# Mutations in a nanobody directed at a PadR family regulator

The target is a PadR family transcriptional regulator from Microbacteriaceae.

Target sequence: MTTSVGAQLRKGVVEYCVLGLLQQGPMYGWLISERLVSLGLIGSIGTLYPLMTRLRERELIAAHADDSDSARPRKYYALTSQGLAELEQFRSQWAPFASAVEEVTQSRTSTSTTDIIGSRDPREAGDQ

Starting nanobody, numbered sequentially rather than by an antibody scheme: EVQLVESGGGVVQPGRSLRLSCAASGFSVSNYLMHWVRQAPGKGLEWIGNIYLNGFKFYNPSLKSLVTISRDDSTNTLYLQMNSLRAEDTAIYYCARSNSVVIFGRSIEYIDSWGKGTLVTVSS

Predicted starting complex, target first:
Amino acid sequence: MTTSVGAQLRKGVVEYCVLGLLQQGPMYGWLISERLVSLGLIGSIGTLYPLMTRLRERELIAAHADDSDSARPRKYYALTSQGLAELEQFRSQWAPFASAVEEVTQSRTSTSTTDIIGSRDPREAGDQ
Amino acid sequence: EVQLVESGGGVVQPGRSLRLSCAASGFSVSNYLMHWVRQAPGKGLEWIGNIYLNGFKFYNPSLKSLVTISRDDSTNTLYLQMNSLRAEDTAIYYCARSNSVVIFGRSIEYIDSWGKGTLVTVSS
Repeated sequence: MTTSVGAQLRKGVVEYCVLGLLQQGPMYGWLISERLVSLGLIGSIGTLYPLMTRLRERELIAAHADDSDSARPRKYYALTSQGLAELEQFRSQWAPFASAVEEVTQSRTSTSTTDIIGSRDPREAGDQ
Repeated sequence: EVQLVESGGGVVQPGRSLRLSCAASGFSVSNYLMHWVRQAPGKGLEWIGNIYLNGFKFYNPSLKSLVTISRDDSTNTLYLQMNSLRAEDTAIYYCARSNSVVIFGRSIEYIDSWGKGTLVTVSS
């Protein structure tokens, strides 16, 4: 009900942000969540699991067991070739999309529109 | 130009530790997947491990308990810490830079730069 503009803006793009993080190298799940929260890309750690599940089901990422310490096994995620290809597609479309949105939503101050309303000087026009 | 210069090799006694350095120039080590590789006398190349741009590391399972890779971005230097050295660890040690290219939707990794190597001899 009280969905913020920020939450709506993040919807649909956060998955590609995960792919972008993983392009830099594999990551443990807890670190992915920490980075996304710190960047303001998810509101809470609890939203990560469904996101990662969808990415795995689409074969854009893979989960692996970290066998380096058998007493403390951990999972890490890695980008797949399909995931990299999907991220590249996102990049090719995002920049022109974002530019178009910025152009249309950029606030513009018009002197002809705001001259009537926005003047703060004492009006010399008391005689006119 | 890209250069990788290994140092820190020498003669060490079995059971001792040694830290090798790889000074990089012409690029930032934090922007590339970096590797350590060694070649024992008369043998082929043996991959030791790597470090990704984000600091994630993989190691050759047979060496995992003996080695640690680290990176200092401020000095643009890659390190290999080796512990409990054995005679079979005698080798020339190289650092290497890999790159990737996307071809027809596939990511292909390849080594594009090697260092000249540093010799480590483990003997009594």

All structures and binding outcomes here are predictions, with no experimental measurements behind them.

## CDR3 and CDR2 at the target surface

Step 1 introduces V102G in CDR3, where the binder's valine rests against target L84. Predicted affinity rises, and this variant becomes the incumbent, the design on which further mutations are made and judged. The binder shifts, leaving G102 in light contact with target L79. Removing a branched side chain probably lets the loop approach that target strand.

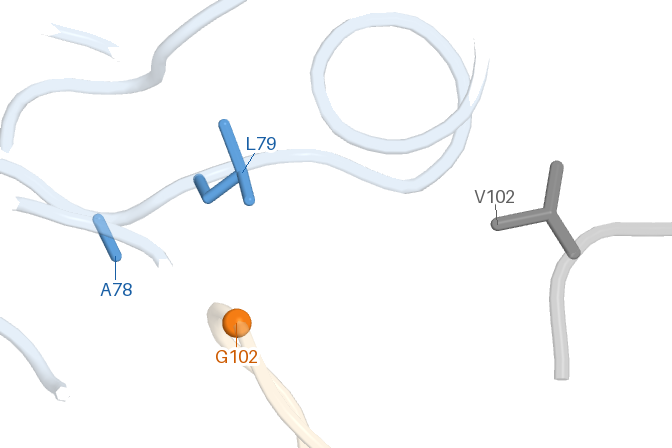
V102G near target A78 and L79, with the old binder overlaid on the new pose (old side chain gray, new residue orange, target residues blue). The close-ups each come from a single predicted structure, whose polar contacts are dashed; only those that persist from model to model count as bonds in the text.

Step 2 makes L53P+F58L in CDR2. Binder L53 lies against target Q24 and shares a backbone hydrogen bond with it, while F58 contacts target P26 and Y76. The pair comes out ahead in the prediction and is carried forward. P53 still contacts Q24 but loses the bond, L58 only grazes Y76, and binder I103 gains contact with target S81. Proline may stiffen the loop usefully, although the two mutations cannot be credited separately.

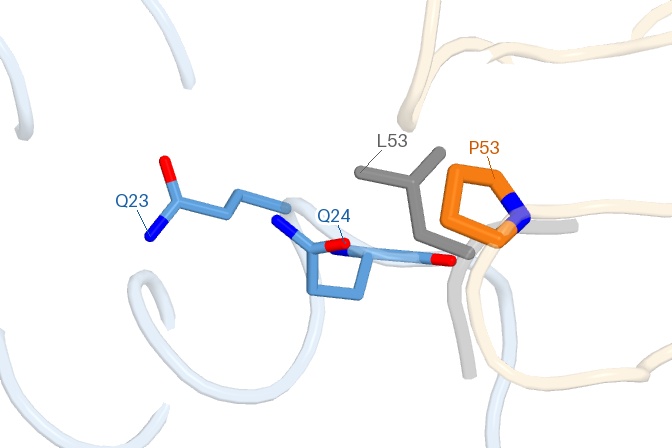
L53P beside target Q23 and Q24.

Step 3 tests R106K, at a CDR3 arginine that brushes target Y76. Predicted binding is essentially unchanged, and the incumbent stays. The lysine makes no persistent target contact, suggesting that the arginine's slight contact contributes little.

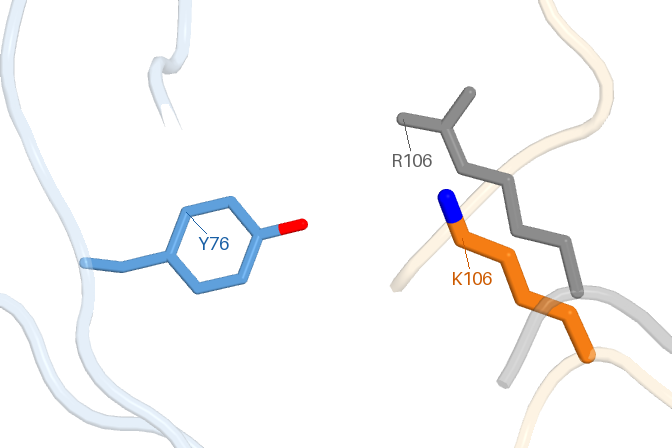
R106K with target Y76.

Step 4 combines Y52W+F56Y+L58Y+V101I. Binder Y52 sits against target G25 and P26, and F56 against target P26, Y28 and Y76; L58 and V101 lightly touch target Y76 and Q23, respectively. The result is a large predicted loss, and the set is discarded. The variant cannot be placed reliably on the target. Every replacement is larger, so crowding is plausible, but no single cause can be assigned.

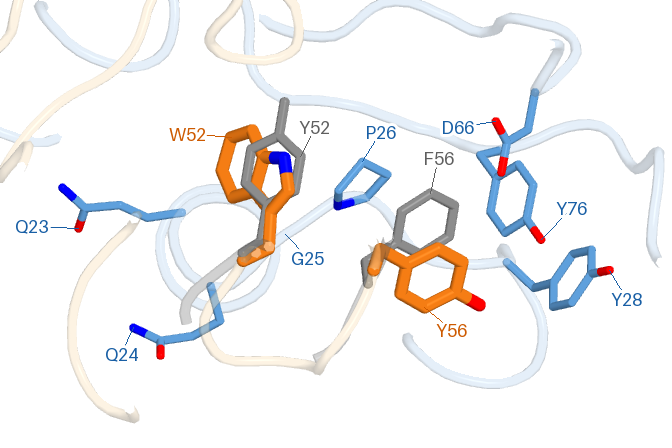
F56Y and Y52W among target residues including G25, P26, Y28 and Y76.

Step 5 makes V101E+G102S in CDR3. In the incumbent, V101 grazes target Q23, and G102 by now forms a backbone-to-backbone hydrogen bond with target L79. Predicted affinity falls, so neither mutation is kept. The binder shifts and neither new residue holds a target contact. Binder I103 also leaves target S81, and F104 leaves target H64 and Y76. Serine may hinder the close approach that glycine allows, or the glutamate's charge may be poorly accommodated.

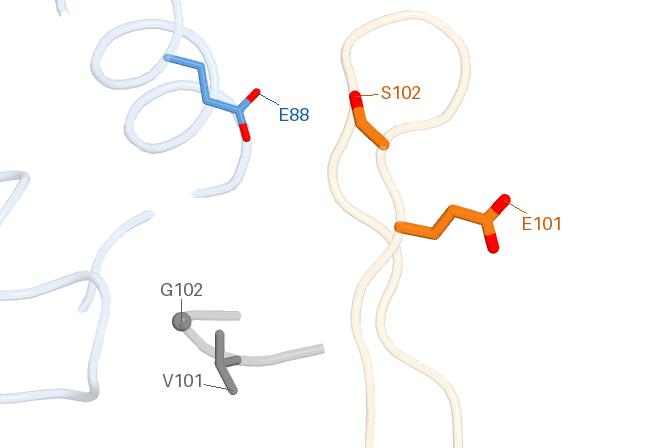
G102S and V101E with target E88, the old binder overlaid on the new pose.

## Around the target's G25–Y28 loop and neighboring strands

Step 6 pairs N54S+G102N. Binder N54, in CDR2, nestles against target Q24 and G25, shares a backbone hydrogen bond with Q24, and also bonds to the backbone of G25 and P26. Binder G102 supplies the bond to target L79. Predicted binding is sharply reduced, and the incumbent stands. No dependable binding geometry emerges. Serine may be too short to replace asparagine at 54, while a side chain at 102 may obstruct the backbone pairing.

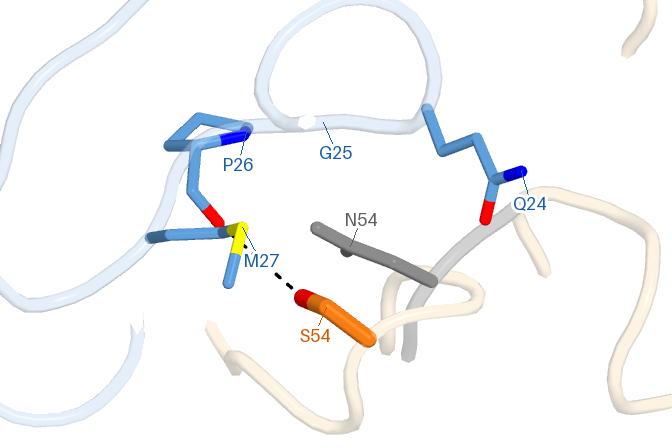
N54S beside target Q24, G25, P26 and M27.

Step 7 applies N54V+R106F, replacing the asparagine bonded to target Q24–P26 and the arginine that skims target Y76. The variant comes out far behind in the prediction and is dropped. Its position on the target is uncertain. Valine has no hydrogen-bonding side chain, which makes N54V the likelier cause, though the tolerance of lysine at 106 need not extend to phenylalanine.

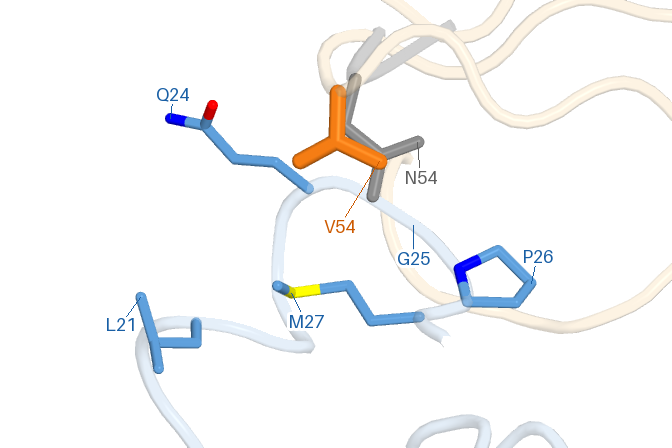
N54V with target L21, Q24, G25, P26 and M27.

Step 8 introduces N54D+F56V+I103Y+F104G. In CDR2, N54 bonds to target Q24–P26 and F56 covers target P26, Y28 and Y76. In CDR3, I103 meets target S81 and F104 lies against target H64, Y76 and A78. The combination is predicted to be severely damaging and is not retained. There is no trustworthy pose to interpret, but removing aromatic rings from both loops could cost much of the nonpolar contact.

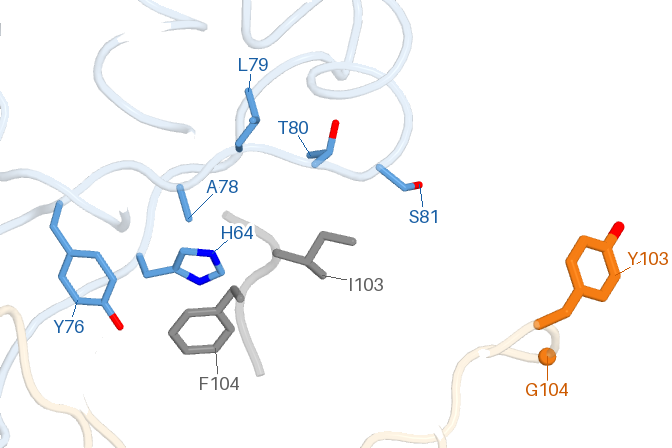
I103Y and F104G near target H64, Y76, A78 and S81, with the variant superimposed on the earlier pose.

Step 9 tests Y110L, at a CDR3 position with no lasting target contact. It is predicted to be tolerated, with no clear gain, and the incumbent remains. Leucine likewise does not engage the target. Binder I103 loses its contact with target S81, which suggests that this contact is dispensable.

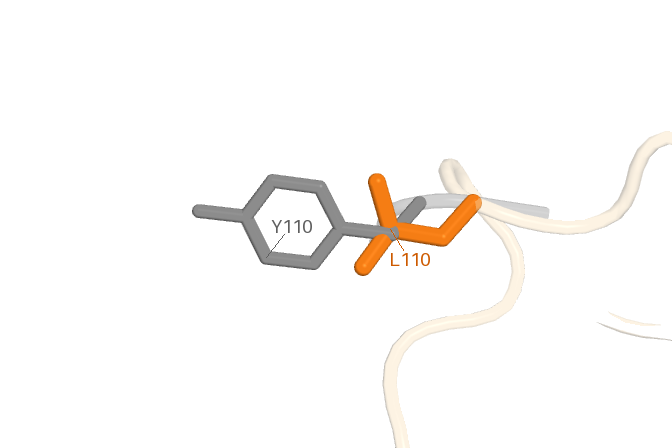
Y110L, with no target residue near enough to draw.

Step 10 makes Y52I alone, replacing the CDR2 ring that lies on target G25 and P26. Predicted affinity falls steeply, so tyrosine stays. The variant has no well-defined placement, and here the loss belongs to a single mutation. A flat aromatic ring suits a proline ring and the exposed backbone of glycine; the shorter, branched isoleucine probably cannot cover that surface.

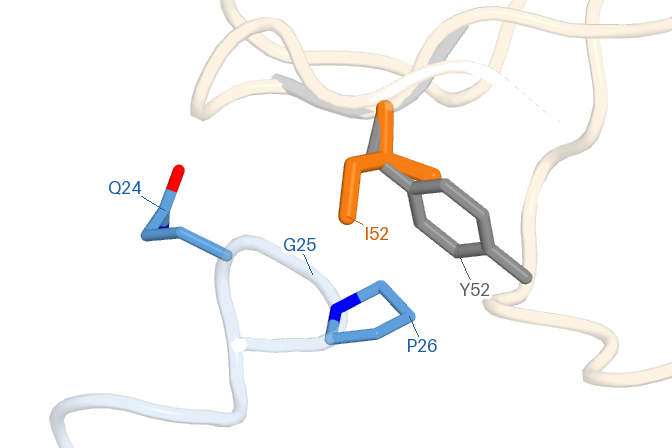
Y52I beside target Q24, G25 and P26, with the variant superimposed on the earlier pose.

Step 11 changes CDR2 with Y52F+P53N+N54Y+F56Y. Binder Y52, P53 and N54 together engage target Q24–P26, and F56 extends the contact to target Y28 and Y76. A large predicted loss follows, leaving the incumbent in place. No reliable complex is obtained. The aromatic exchanges are chemically modest, so a bulky ring at 54 or lost rigidity at 53 may matter more, but neither is isolated.

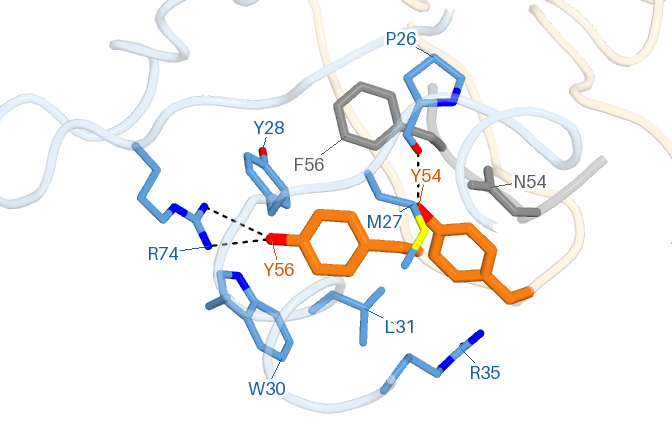
N54Y and F56Y among target residues including P26, M27, Y28 and L31.

Step 12 combines P53G+N54L+V101K+F104Y. Binder P53 touches target Q24, N54 bonds to target Q24–P26, V101 brushes target Q23, and F104 contacts target H64, Y76 and A78. Predicted binding is greatly reduced, and the mutations are set aside. The new contacts cannot be assigned with confidence. Leucine resembles asparagine in size but lacks its polar amide, and glycine may loosen the same turn; the CDR3 changes could also contribute.

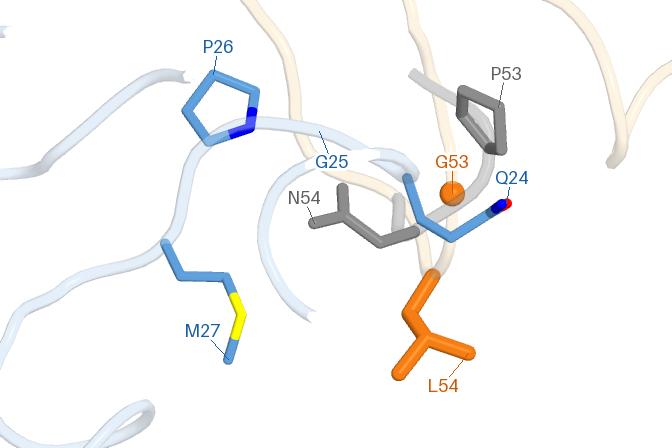
N54L and P53G near target Q24 through M27, with the variant overlaid on the earlier pose.

Step 13 applies Y52I+P53L+V101S+G102I. Binder Y52 and P53 lie along target Q24–P26, V101 skims target Q23, and G102 bonds to target L79. This variant ends far behind the incumbent in the prediction and is discarded. It adopts no convincing pose. Y52I could be sufficient, given step 10, and isoleucine also returns a branched side chain to position 102.

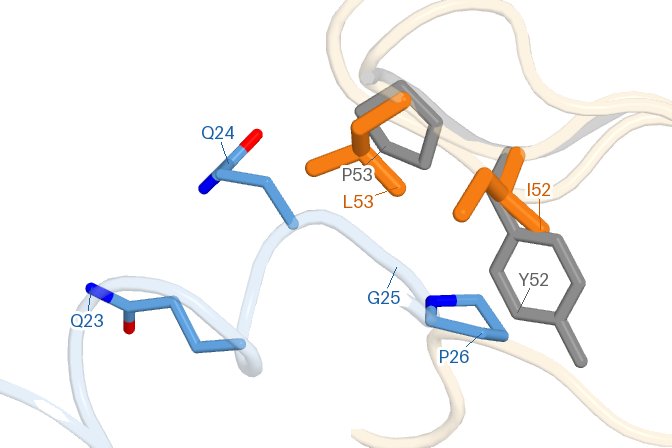
Y52I and P53L near target Q23 through P26, with the variant overlaid on the earlier pose.

Step 14 makes N54D+F56Q, altering the binder's hydrogen-bonding link to target Q24–P26 and its ring against target P26, Y28 and Y76. Predicted affinity falls markedly, and the incumbent is retained. The binding arrangement is unresolved. Aspartate keeps asparagine's shape but trades a hydrogen-bond donor for a negative charge, while glutamine puts a flexible polar group where rings met. Either change could account for the loss.

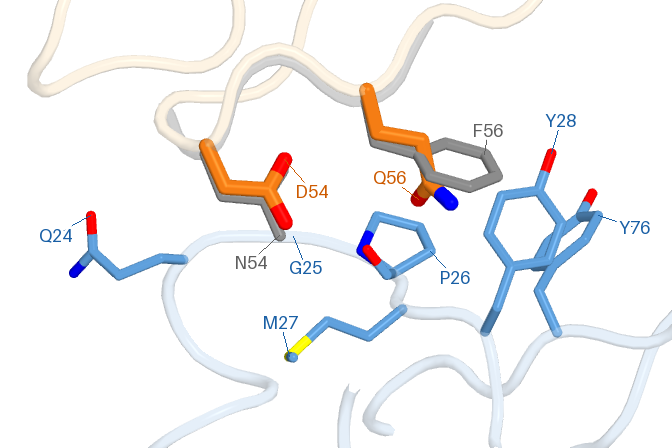
N54D and F56Q near target Q24 through Y28 and Y76, with the variant superimposed on the earlier pose.

## CDR1, CDR3 and the adjoining CDR2 contacts

Step 15 introduces L33A+S100N+F104D+Y110L. Of these binder residues, only F104 consistently touches the target, at H64, Y76 and A78; L33 lies in CDR1 and the others in CDR3. Predicted binding is improved, and the variant becomes the incumbent. N100 now hydrogen-bonds to the backbone of target Q23, and D104 to target H64, while A33 and L110 make no stable contact. The new polar interactions may offset the lost ring, but their contributions are not separated. Y110L alone made little difference in step 9.

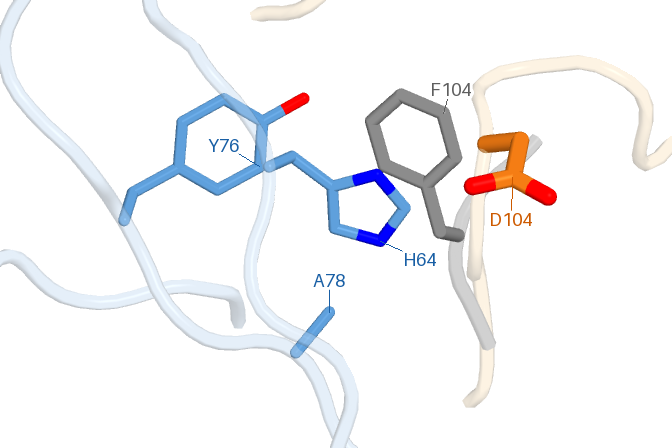
F104D with target H64, Y76 and A78.

Step 16 tests S28T+S107A, at binder serines in CDR1 and CDR3 that have no sustained target contact. The pair yields a predicted gain and is carried forward. Neither new residue engages the target, and the hydrogen bond between binder D104 and target H64 disappears. The contacts do not explain this result.

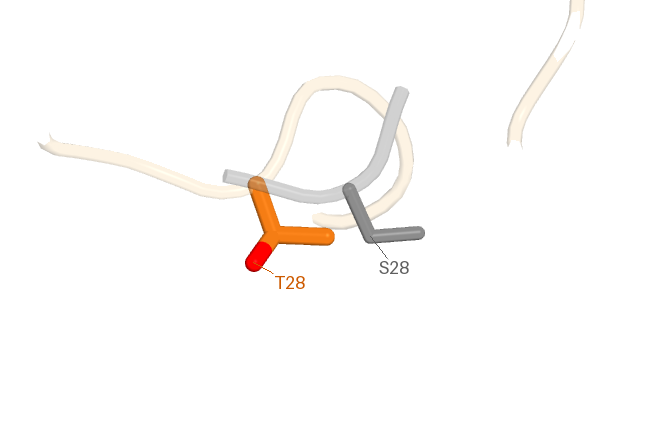
S28T, with no target residue within drawing distance.

Step 17 combines Y52V+N54A+F56Y+G102F. Binder Y52 and N54 engage target Q24–P26, F56 rests on target P26, Y28 and Y76, and G102 pairs with the backbone of target L79. The set is predicted to be highly damaging, and the incumbent stays. No credible pose is found. The loss of the ring at 52 and the amide at 54, with added bulk at 102, probably disturbs both loops.

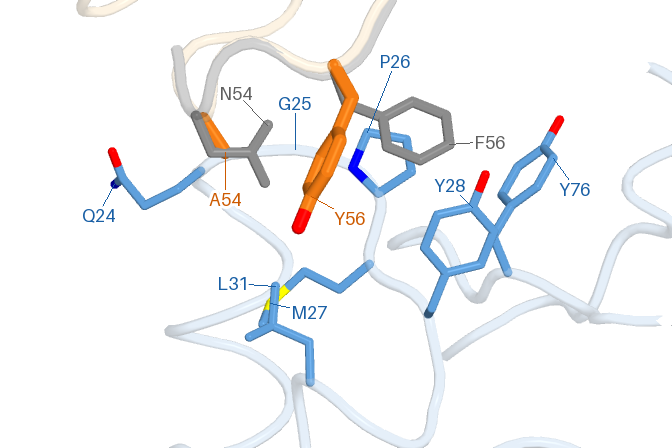
N54A and F56Y near target residues including Q24, P26, Y28 and Y76, with the variant overlaid on the earlier pose.

## The interface as a whole

The best design is the incumbent from step 16, carrying S28T+L33A+L53P+F58L+S100N+V102G+F104D+S107A+Y110L. It comes out far ahead of the starting nanobody in the prediction, and its interface is modelled with confidence.

Final sequence: EVQLVESGGGVVQPGRSLRLSCAASGFTVSNYAMHWVRQAPGKGLEWIGNIYPNGFKLYNPSLKSLVTISRDDSTNTLYLQMNSLRAEDTAIYYCARSNNVGIDGRAIELIDSWGKGTLVTVSS

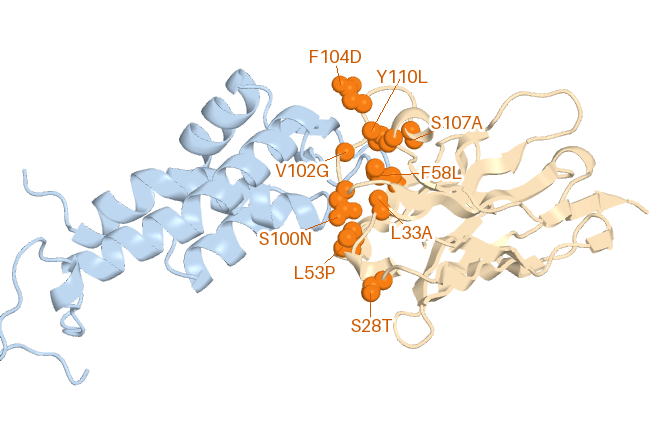
The final complex, with the target pale blue, the binder pale orange and side chains that differ from the start as orange spheres.

The predictions favor a binder that holds target Q24–Y28 with CDR2 and meets the strand at target L79 with CDR3. In CDR2, they favor tyrosine at 52 over target G25 and P26, asparagine at 54 bonded to the target backbone, and phenylalanine at 56 against target P26, Y28 and Y76. The evidence is direct for Y52, whereas N54 and F56 change only in combinations, all with large predicted losses. Proline at 53 and leucine at 58 suit the flanking contacts with target Q24 and Y76.

In CDR3, the favored arrangement has glycine at 102 for the backbone bond to target L79 and asparagine at 100 reaching the backbone of target Q23. In the final model, the compact, nonpolar V101 lies against target T80, S81 and L84, and binder N99 also meets L84. Position 104 need not be aromatic, and 106 and 110 accept lysine and leucine, respectively. The predictions argue against a branched aliphatic residue at 52 and, less directly, against replacing the amide at 54, altering the ring at 56 or adding a side chain at 102.